# Mutations in a nanobody modelled against a bacterial peptidoglycan deacetylase

Target, bacterial peptidoglycan-N-acetylglucosamine deacetylase: MLTSSKAEKPKRVALSFDDGPNPTITPRVLEALGRYGIKAAFFVCGANVKRCPCIVKLIDKEGHIVGNHTYSHSFLLTLTGLALGETLKTQEMLRDILGKDMRFFRPPWGISNPFFIRRLKRMGFRIVPFDVIAYDWKKGVKAEDIVMRVKRYVKEGSIVLLHDGDETKEHADRMEVVKAIPGIVESLRALGYEFVRVDEIVGERT

Starting nanobody, numbered sequentially along the chain: QVQLVESGGGLVQAGGSLRLSCAASGSIFRLHAVGWYRQAPGKQRELVAAIAVKEITFYADSVKGRFTLSRDNAKNTVYLQMNSLKPEDTAVYYCNVFSENNYWGQGTQVTVSS

Folding the sequences together gives this model.
Amino acid sequence: MLTSSKAEKPKRVALSFDDGPNPTITPRVLEALGRYGIKAAFFVCGANVKRCPCIVKLIDKEGHIVGNHTYSHSFLLTLTGLALGETLKTQEMLRDILGKDMRFFRPPWGISNPFFIRRLKRMGFRIVPFDVIAYDWKKGVKAEDIVMRVKRYVKEGSIVLLHDGDETKEHADRMEVVKAIPGIVESLRALGYEFVRVDEIVGERT
Amino acid sequence: QVQLVESGGGLVQAGGSLRLSCAASGSIFRLHAVGWYRQAPGKQRELVAAIAVKEITFYADSVKGRFTLSRDNAKNTVYLQMNSLKPEDTAVYYCNVFSENNYWGQGTQVTVSS
């Protein structure tokens, strides 16, 4: 449906995954999303990209958004607003791999330093927030907990934060996230949600 | 609009303790990192402590080991437990949300007498 002043629009939700790529977890996330025909966003750290550049190509090839998540996921650099050099390093790596600049950035740790963010915007980046946290990084978390938390907080236009990695660590225990994808998709579709990419939502948040 | 309200300041003797609270309207603390700053008369505002969404924390060297920052997302509140207070900790304490809009509270006075 292109436009209608009287038509009821479906409720929209976007999934996003921070801290990838991970050689074990990210392909399983992609497989699960593919089974449901869903496109999502993946905010990747440069150190992880260096280890797994082919997975970044796969994310892009399957129609997902690849976004920049700094190089090292440094808490201190993000907090102090000094992460520009890292961000540009990751951007160059992604440009070399994908043949294009990434349009989207998400700050690590939920830290939006205003000077850093303003500088990124002037360079053409769009900053992608999140509205729903499932606490999927907590030790002992189960897929059913993740699904329950997403259902509890989701609303029209929500961007859901999940993780397919663990900062820049080589190994990540994120199988409960993979397991949660079917429950998230099935339950939100049953509630009338349509899954869209983040660029369909953030363009309306100007 | 988001409103941040600091409380818990006051007068305390050196060596004493205070617990500052920062309450927000809405769910802003659940989604953003939060910091405590302080400003003594005639000095620049300095970052004292910060807590990220994943609860990793930062402490300035001058307060490390004495101050503890915590977050209660159910109450939309961030706490700064200040122990072993010194006269040089005397300042107005402000909470701040590390969001694009950079929200600040009104501040709460902490005065540490010798």
């Amino acid at each position: 449906m292109l436009t209608s002043s009287k038509a009821e629009k479906p409720k929209r939700v976007a999934l996003s995954f921070d801290d990838g790529p991970n050689p074990t977890i990210t392909p399983r996330v992609l497989e699960a999303l593919g089974r449901y025909g869903i496109k999502a966003a993946f905010f990747v750290c440069g150190a992880n990209v260096k280890r797994c550049p082919c997975i970044v190509k796969l994310i892009d090839k399957e129609g997902h958004i690849v976004g920049n998540h700094t190089y090292s996921h440094s808490f201190l650099l993000t907090l102090t607003g000094l992460a520009l050099g890292e961000t540009l390093k990751t951007q160059e790596m992604l440009r070399d791999i994908l043949g294009k600049d990434m349009r989207f950035f998400r700050p690590p740790w939920g830290i939006s330093n205003p000077f850093f963010i303003r500088r990124l915007k002037r360079m053409g980046f769009r900053i992608v927030p999140f509205d729903v946290i499932a606490y999927d990084w907590k030790k002992g978390v189960k897929a059913e907990d993740i699904v329950m938390r997403v259902k509890r907080y989701v609303k029209e236009g929500s961007i859901v934060l999940l993780h397919d990695g663990d900062e820049t660590k080589e190994h990540a225990d994120r199988m409960e996230v993979v397991k949660a994808i079917p429950g998230i998709v099935e339950s939100l579709r049953a509630l009338g949600y349509e899954f869209v990419r983040v660029d369909e939502i953030v363009g309306e948040r100007t | 609009q988001v409103q941040l309200v600091e409380s818990g300041g006051g007068l305390v003797q050196a060596g004493g303790s205070l617990r500052l609270s920062c309450a927000a309207s809405g769910s802003i603390f659940r989604l953003h990192a939060v910091g405590w700053y302080r400003q003594a008369p005639g000095k620049q505002r300095e970052l004292v402590a910060a807590i990220a969404v994943k609860e990793i924390t930062f402490y300035a060297d001058s307060v490390k080991g004495r101050f503890t920052l915590s977050r209660d997302n159910a109450k939309n509140t961030v706490y700064l437990q200040m122990n072993s207070l010194k006269p040089e900790d005397t300042a107005v304490y402000y909470c701040n949300v590390f969001s694009e809009n950079n929200y600040w509270g009104q501040g709460t006075q902490v005065t540490v007498s010798s």

All structures and binding outcomes described here were computed, and none was measured.

Design 1. Mutating the nanobody's Phe98 to Lys, in CDR3, left predicted affinity essentially unchanged. Like the ring, the lysine chain lay against target Leu79 and Ile111, and the backbone hydrogen bond to target Ser112 persisted. The position therefore appeared not to need an aromatic residue. The starting sequence remained the running best.

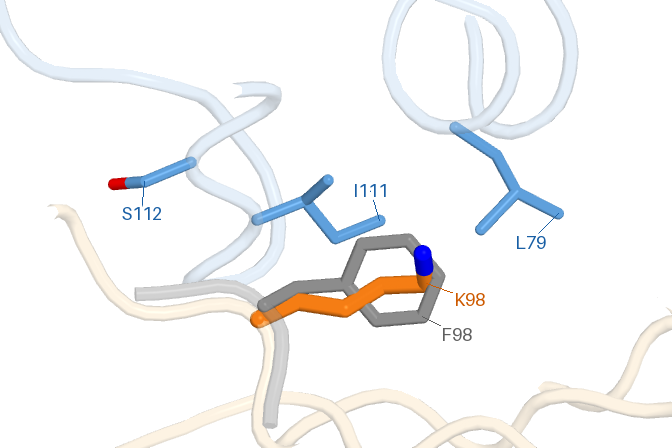
Phe98 to Lys beside target Leu79, Ile111 and Ser112, with the old side chain in gray, the new one in orange and target residues in blue. The close-ups each come from a single predicted structure, whose polar contacts are dashed; the description keeps to bonds found in a majority of the models.

Design 2. With Ile56 to Lys and Phe58 to Tyr, both in CDR2, predicted affinity rose. The contacts did not show why: position 56 still rested on target Phe75 and Trp109, and position 58 on target Phe75, Leu76 and Leu79. Both new side chains can cover a hydrophobic surface while offering a polar tip to water, but their effects were not separated. This design became the running best.

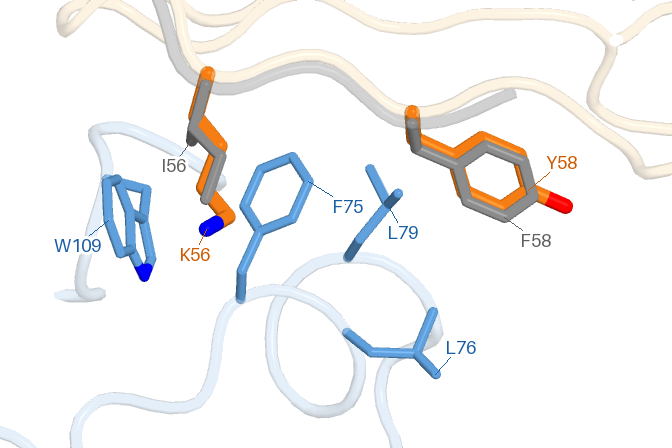
Ile56 to Lys and Phe58 to Tyr, with target Phe75, Leu76, Leu79 and Trp109.

Design 3. Arg30 to Tyr, in CDR1, made no appreciable difference to predicted affinity. The tyrosine kept the arginine's contact with target Ile133 but lost target Tyr153, while the nanobody's Ala52 and Val53 gained packing on target Phe75 and Trp109, respectively. These shifts may have offset one another, and the mutation was dropped.

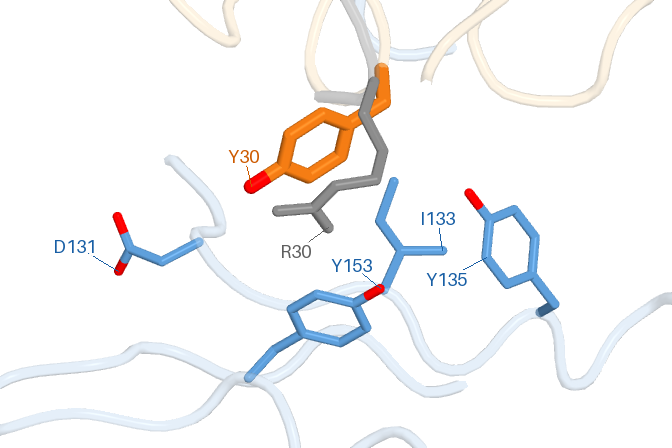
Arg30 to Tyr near target Asp131, Ile133, Tyr135 and Tyr153.

Design 4. Val53 to Thr together with Lys54 to Val, in CDR2, was predicted to impair binding. Position 53 lost its backbone hydrogen bond to target Trp109. Val54 still touched target Trp109 and Trp137 but could not make the lysine's salt bridge to target Asp19. Either loss could have outweighed any relief from removing a positive charge near target Arg174. Neither mutation was kept.

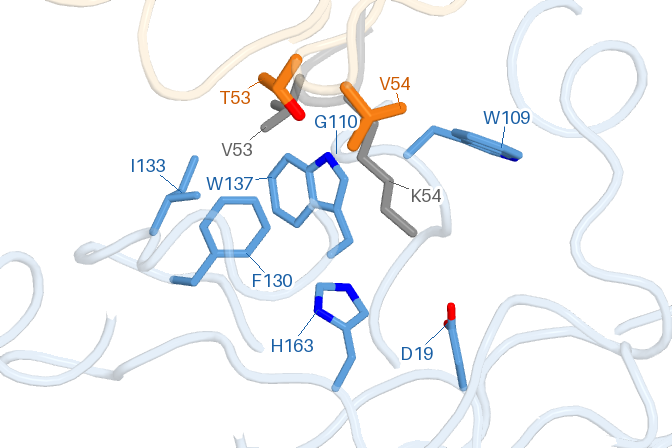
Val53 to Thr and Lys54 to Val among target residues including Asp19, Trp109 and Trp137.

Design 5. Predicted affinity fell sharply with Lys56 to Gly and Thr57 to Glu, in CDR2. Glycine, lacking a side chain, gave up nearly all of the packing on target Phe75 and Trp109, whereas position 57 only grazed Phe75 before and after. Uncovering the two rings was the likelier cause, although the added charge was not tested alone. Design 2 remained the running best.

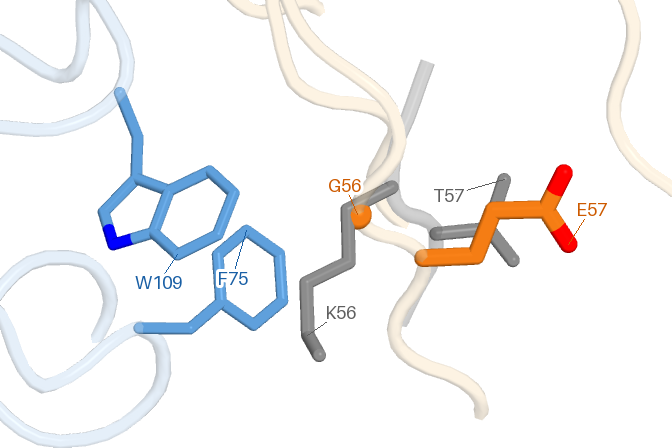
Lys56 to Gly and Thr57 to Glu, with target Phe75 and Trp109.

Design 6. Ala33 to Arg in CDR1, combined with Thr57 to Arg in CDR2, left predicted affinity about level. Arg33 kept contact with target Ile111 and reached target Leu79, but backbone hydrogen bonds were lost between position 33 and target Gly110 and between the nanobody's Phe98 and target Ser112. New packing may have compensated for them. Position 57 stayed peripheral, and the pair was set aside.

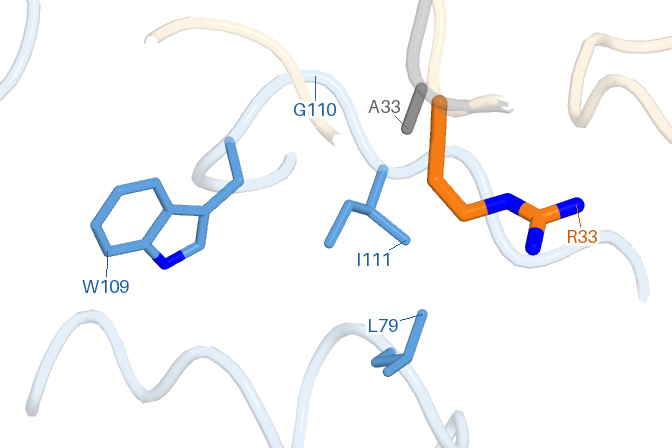
Ala33 to Arg beside target Leu79, Trp109, Gly110 and Ile111.

Design 7. Predicted affinity held steady with Ala52 to Gly, in CDR2. Removing the methyl group largely ended this position's contact with target Trp109, but the neighboring Val53 gained packing on that ring and on target Phe130, perhaps making up the difference. Ala52 was retained.

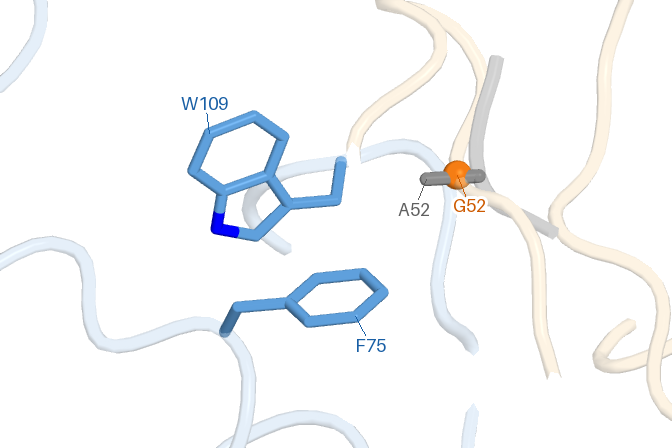
Ala52 to Gly near target Phe75 and Trp109.

Design 8. Val53 to Leu, in CDR2, was predicted to improve binding. The backbone hydrogen bond to target Trp109 survived, and the longer side chain added packing against target Trp109, Gly110 and Phe130. The nanobody's Ala52 also gained contact with target Phe75 and Ile111. Leucine probably filled a hydrophobic space that valine was too short to occupy fully. This design became the running best.

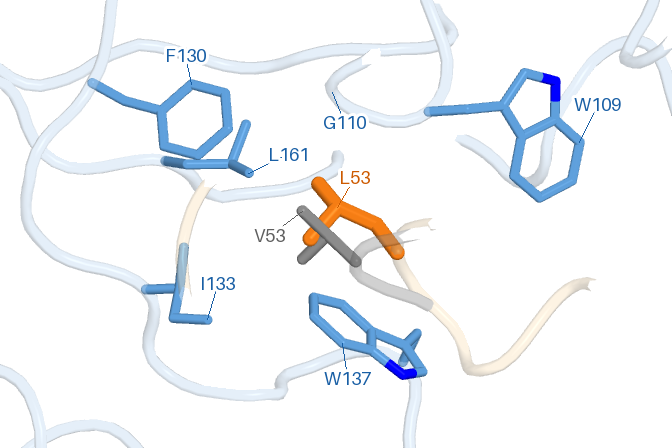
Val53 to Leu among target residues including Trp109, Gly110 and Phe130.

Design 9. With Tyr58 to Ile in CDR2 and Asn102 to Tyr in CDR3, predicted affinity was much lower. Ile58 kept target Phe75 but no longer reached Leu76 or Leu79 on the same helix. Tyr102 kept target Pro114 and added Asn113. The contacts pointed to the shorter, branched residue at 58 as the main problem, without clearing Tyr102. Both mutations were discarded.

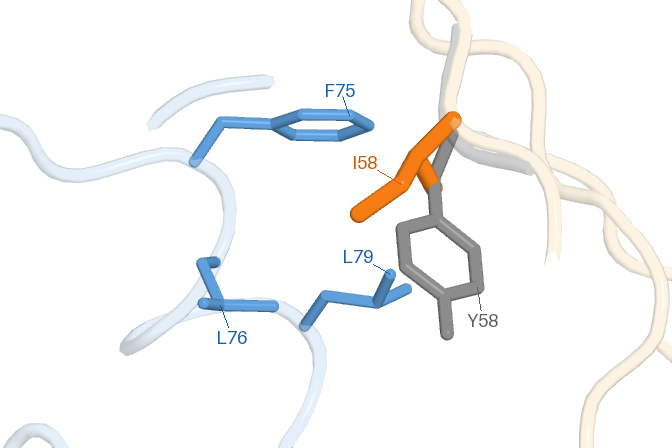
Tyr58 to Ile beside target Phe75, Leu76 and Leu79.

Design 10. Leu31 to Ser in CDR1 and Ser99 to Ala in CDR3 together had little effect on predicted affinity. Ser31 retained target Phe130 but lost Asp131 and Ile133, and position 99 still only brushed target Ser112. The nanobody's Glu100 gained packing on target Lys121. Leucine's wider coverage seemed dispensable in this combination, but design 8 remained the running best.

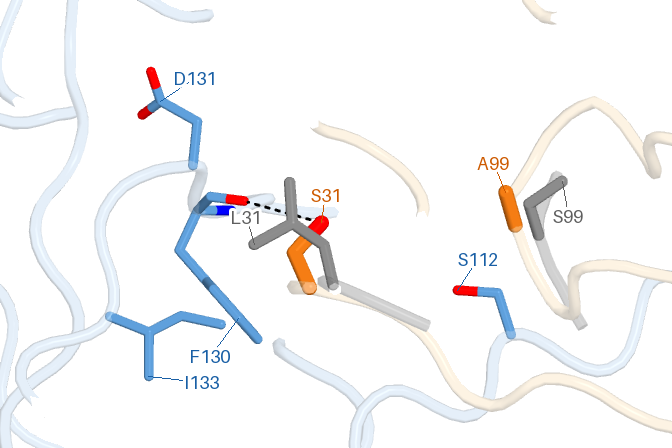
Leu31 to Ser and Ser99 to Ala, with target Ser112, Phe130, Asp131 and Ile133.

Design 11. Arg30 to Lys in CDR1, paired with Lys56 to Asn in CDR2, was predicted to impair binding severely. Position 30 made only marginal contacts with either residue. The short, polar Asn56 kept target Trp109 but lost Phe75. As in design 5, the result suggested that position 56 needed enough hydrocarbon to span both rings, though the mutation was again not isolated. The pair was rejected.

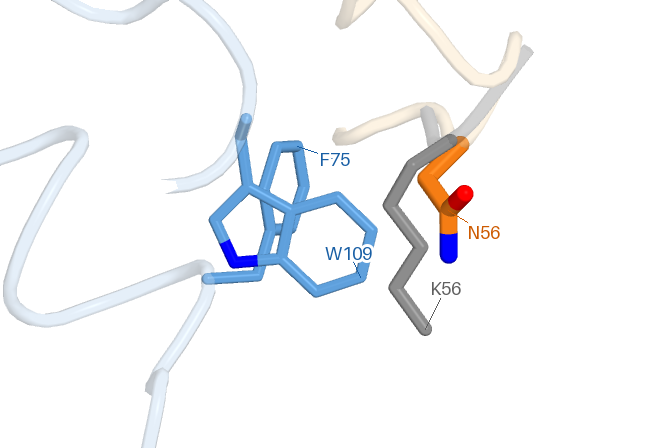
Lys56 to Asn, with target Phe75 and Trp109.

Design 12. Predicted affinity scarcely moved with Tyr58 to Met in CDR2 and Phe98 to Met in CDR3. Met58 lost target Leu76 but still covered Phe75 and Leu79. Met98 lost target Ile111 while keeping Leu79 and the backbone bond to Ser112. Flexible hydrophobic chains apparently stood in adequately for the rings, but the running best did not change.

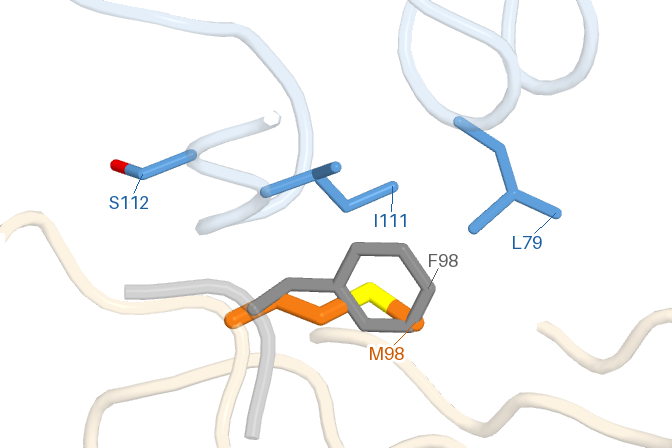
Phe98 to Met beside target Leu79, Ile111 and Ser112.

Design 13. Thr57 to Met and Tyr58 to Glu, in CDR2, lowered predicted affinity. Position 57 remained at the margin of target Phe75. Glu58 touched target Phe75 and Leu79 and missed Leu76, just as the tolerated methionine had. The cost therefore plausibly came from placing a carboxylate against a hydrophobic surface. Neither mutation was carried forward.

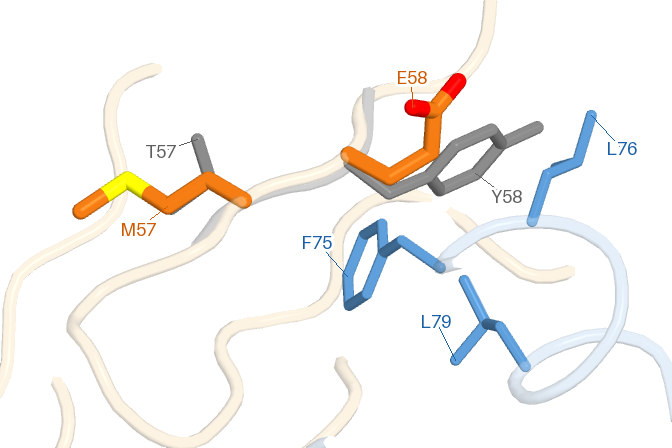
Thr57 to Met and Tyr58 to Glu near target Phe75, Leu76 and Leu79.

Design 14. Predicted affinity was higher with Arg30 to Glu and Ala33 to Gly, both in CDR1. Where arginine had made only glancing contacts, glutamate lay against target Ile133 and Tyr135, hydrogen-bonded to Tyr135 and formed a salt bridge with target Arg149. Gly33 lost packing on target Ile111 but kept the backbone bond to Gly110, and the nanobody's Lys54 gained a salt bridge to target Asp166. Charge reversal at 30 offered the clearest explanation, although it was not tested alone. This design became the running best.

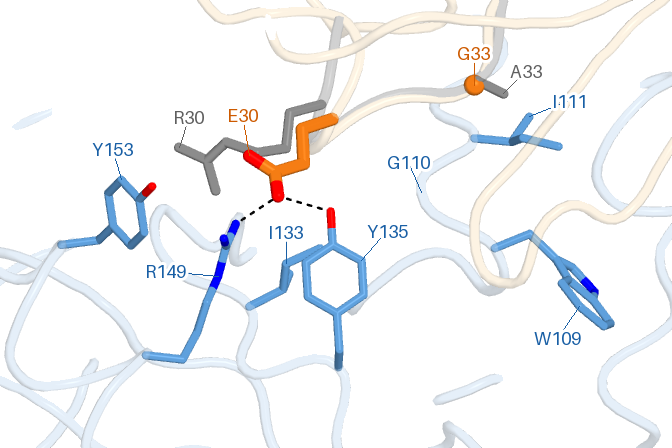
Arg30 to Glu and Ala33 to Gly, with target residues including Gly110, Ile111, Ile133, Tyr135 and Arg149.

Design 15. Phe29 to Ile in CDR1, together with Phe98 to Lys in CDR3, raised predicted affinity. Position 29 had no stable target contact in either form, and Lys98 preserved the contacts with target Leu79, Ile111 and Ser112. Elsewhere, the nanobody's framework Asn73 gained a hydrogen bond to target Tyr135 and its Asn102 gained one to the Ser112 backbone, while the Lys54 bridge to target Asp166 disappeared. Phe98 to Lys alone had been neutral in design 1, so the gain may have reflected an indirect effect of Ile29 or the changed background. Both mutations were kept.

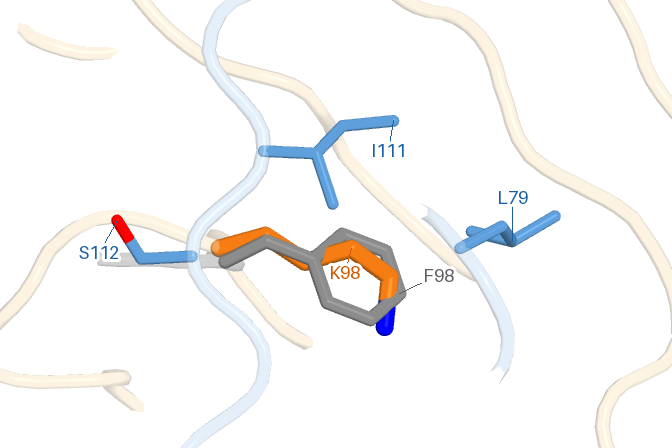
Phe98 to Lys, with target Leu79, Ile111 and Ser112.

Design 15 was the best overall, with a confidently modelled interface and far higher predicted affinity than the starting nanobody. It combined the mutations from designs 2, 8, 14 and 15.

Final sequence: QVQLVESGGGLVQAGGSLRLSCAASGSIIELHGVGWYRQAPGKQRELVAAIALKEKTYYADSVKGRFTLSRDNAKNTVYLQMNSLKPEDTAVYYCNVKSENNYWGQGTQVTVSS

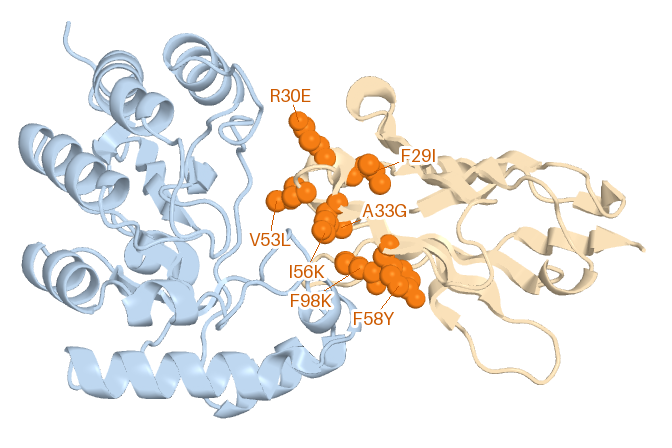
The final complex, with the target in pale blue, the nanobody in pale orange and side chains that differ from the start as orange spheres.

Overall, the predictions favored a binder that covered the target's hydrophobic surface around Phe75, Leu79, Trp109 and Phe130, chiefly with CDR2. This meant leucine at binder position 53, a side chain with substantial hydrocarbon at 56, such as lysine, and an aromatic residue or methionine at 58. Around that core, the favored design paired binder Glu30 with target Arg149 and Tyr135, binder Lys54 with target Asp19 and Glu167, and binder Glu100 with target Lys121, a pairing that was never varied. Backbone hydrogen bonds joined binder positions 53, 33 and 98 to the target's Trp109 to Ser112 loop, with phenylalanine, lysine and methionine all tolerated at 98. The substitutions to avoid, each seen only within a pair of mutations, were glycine or asparagine at 56, isoleucine or glutamate at 58, and threonine at 53 combined with loss of the lysine at 54.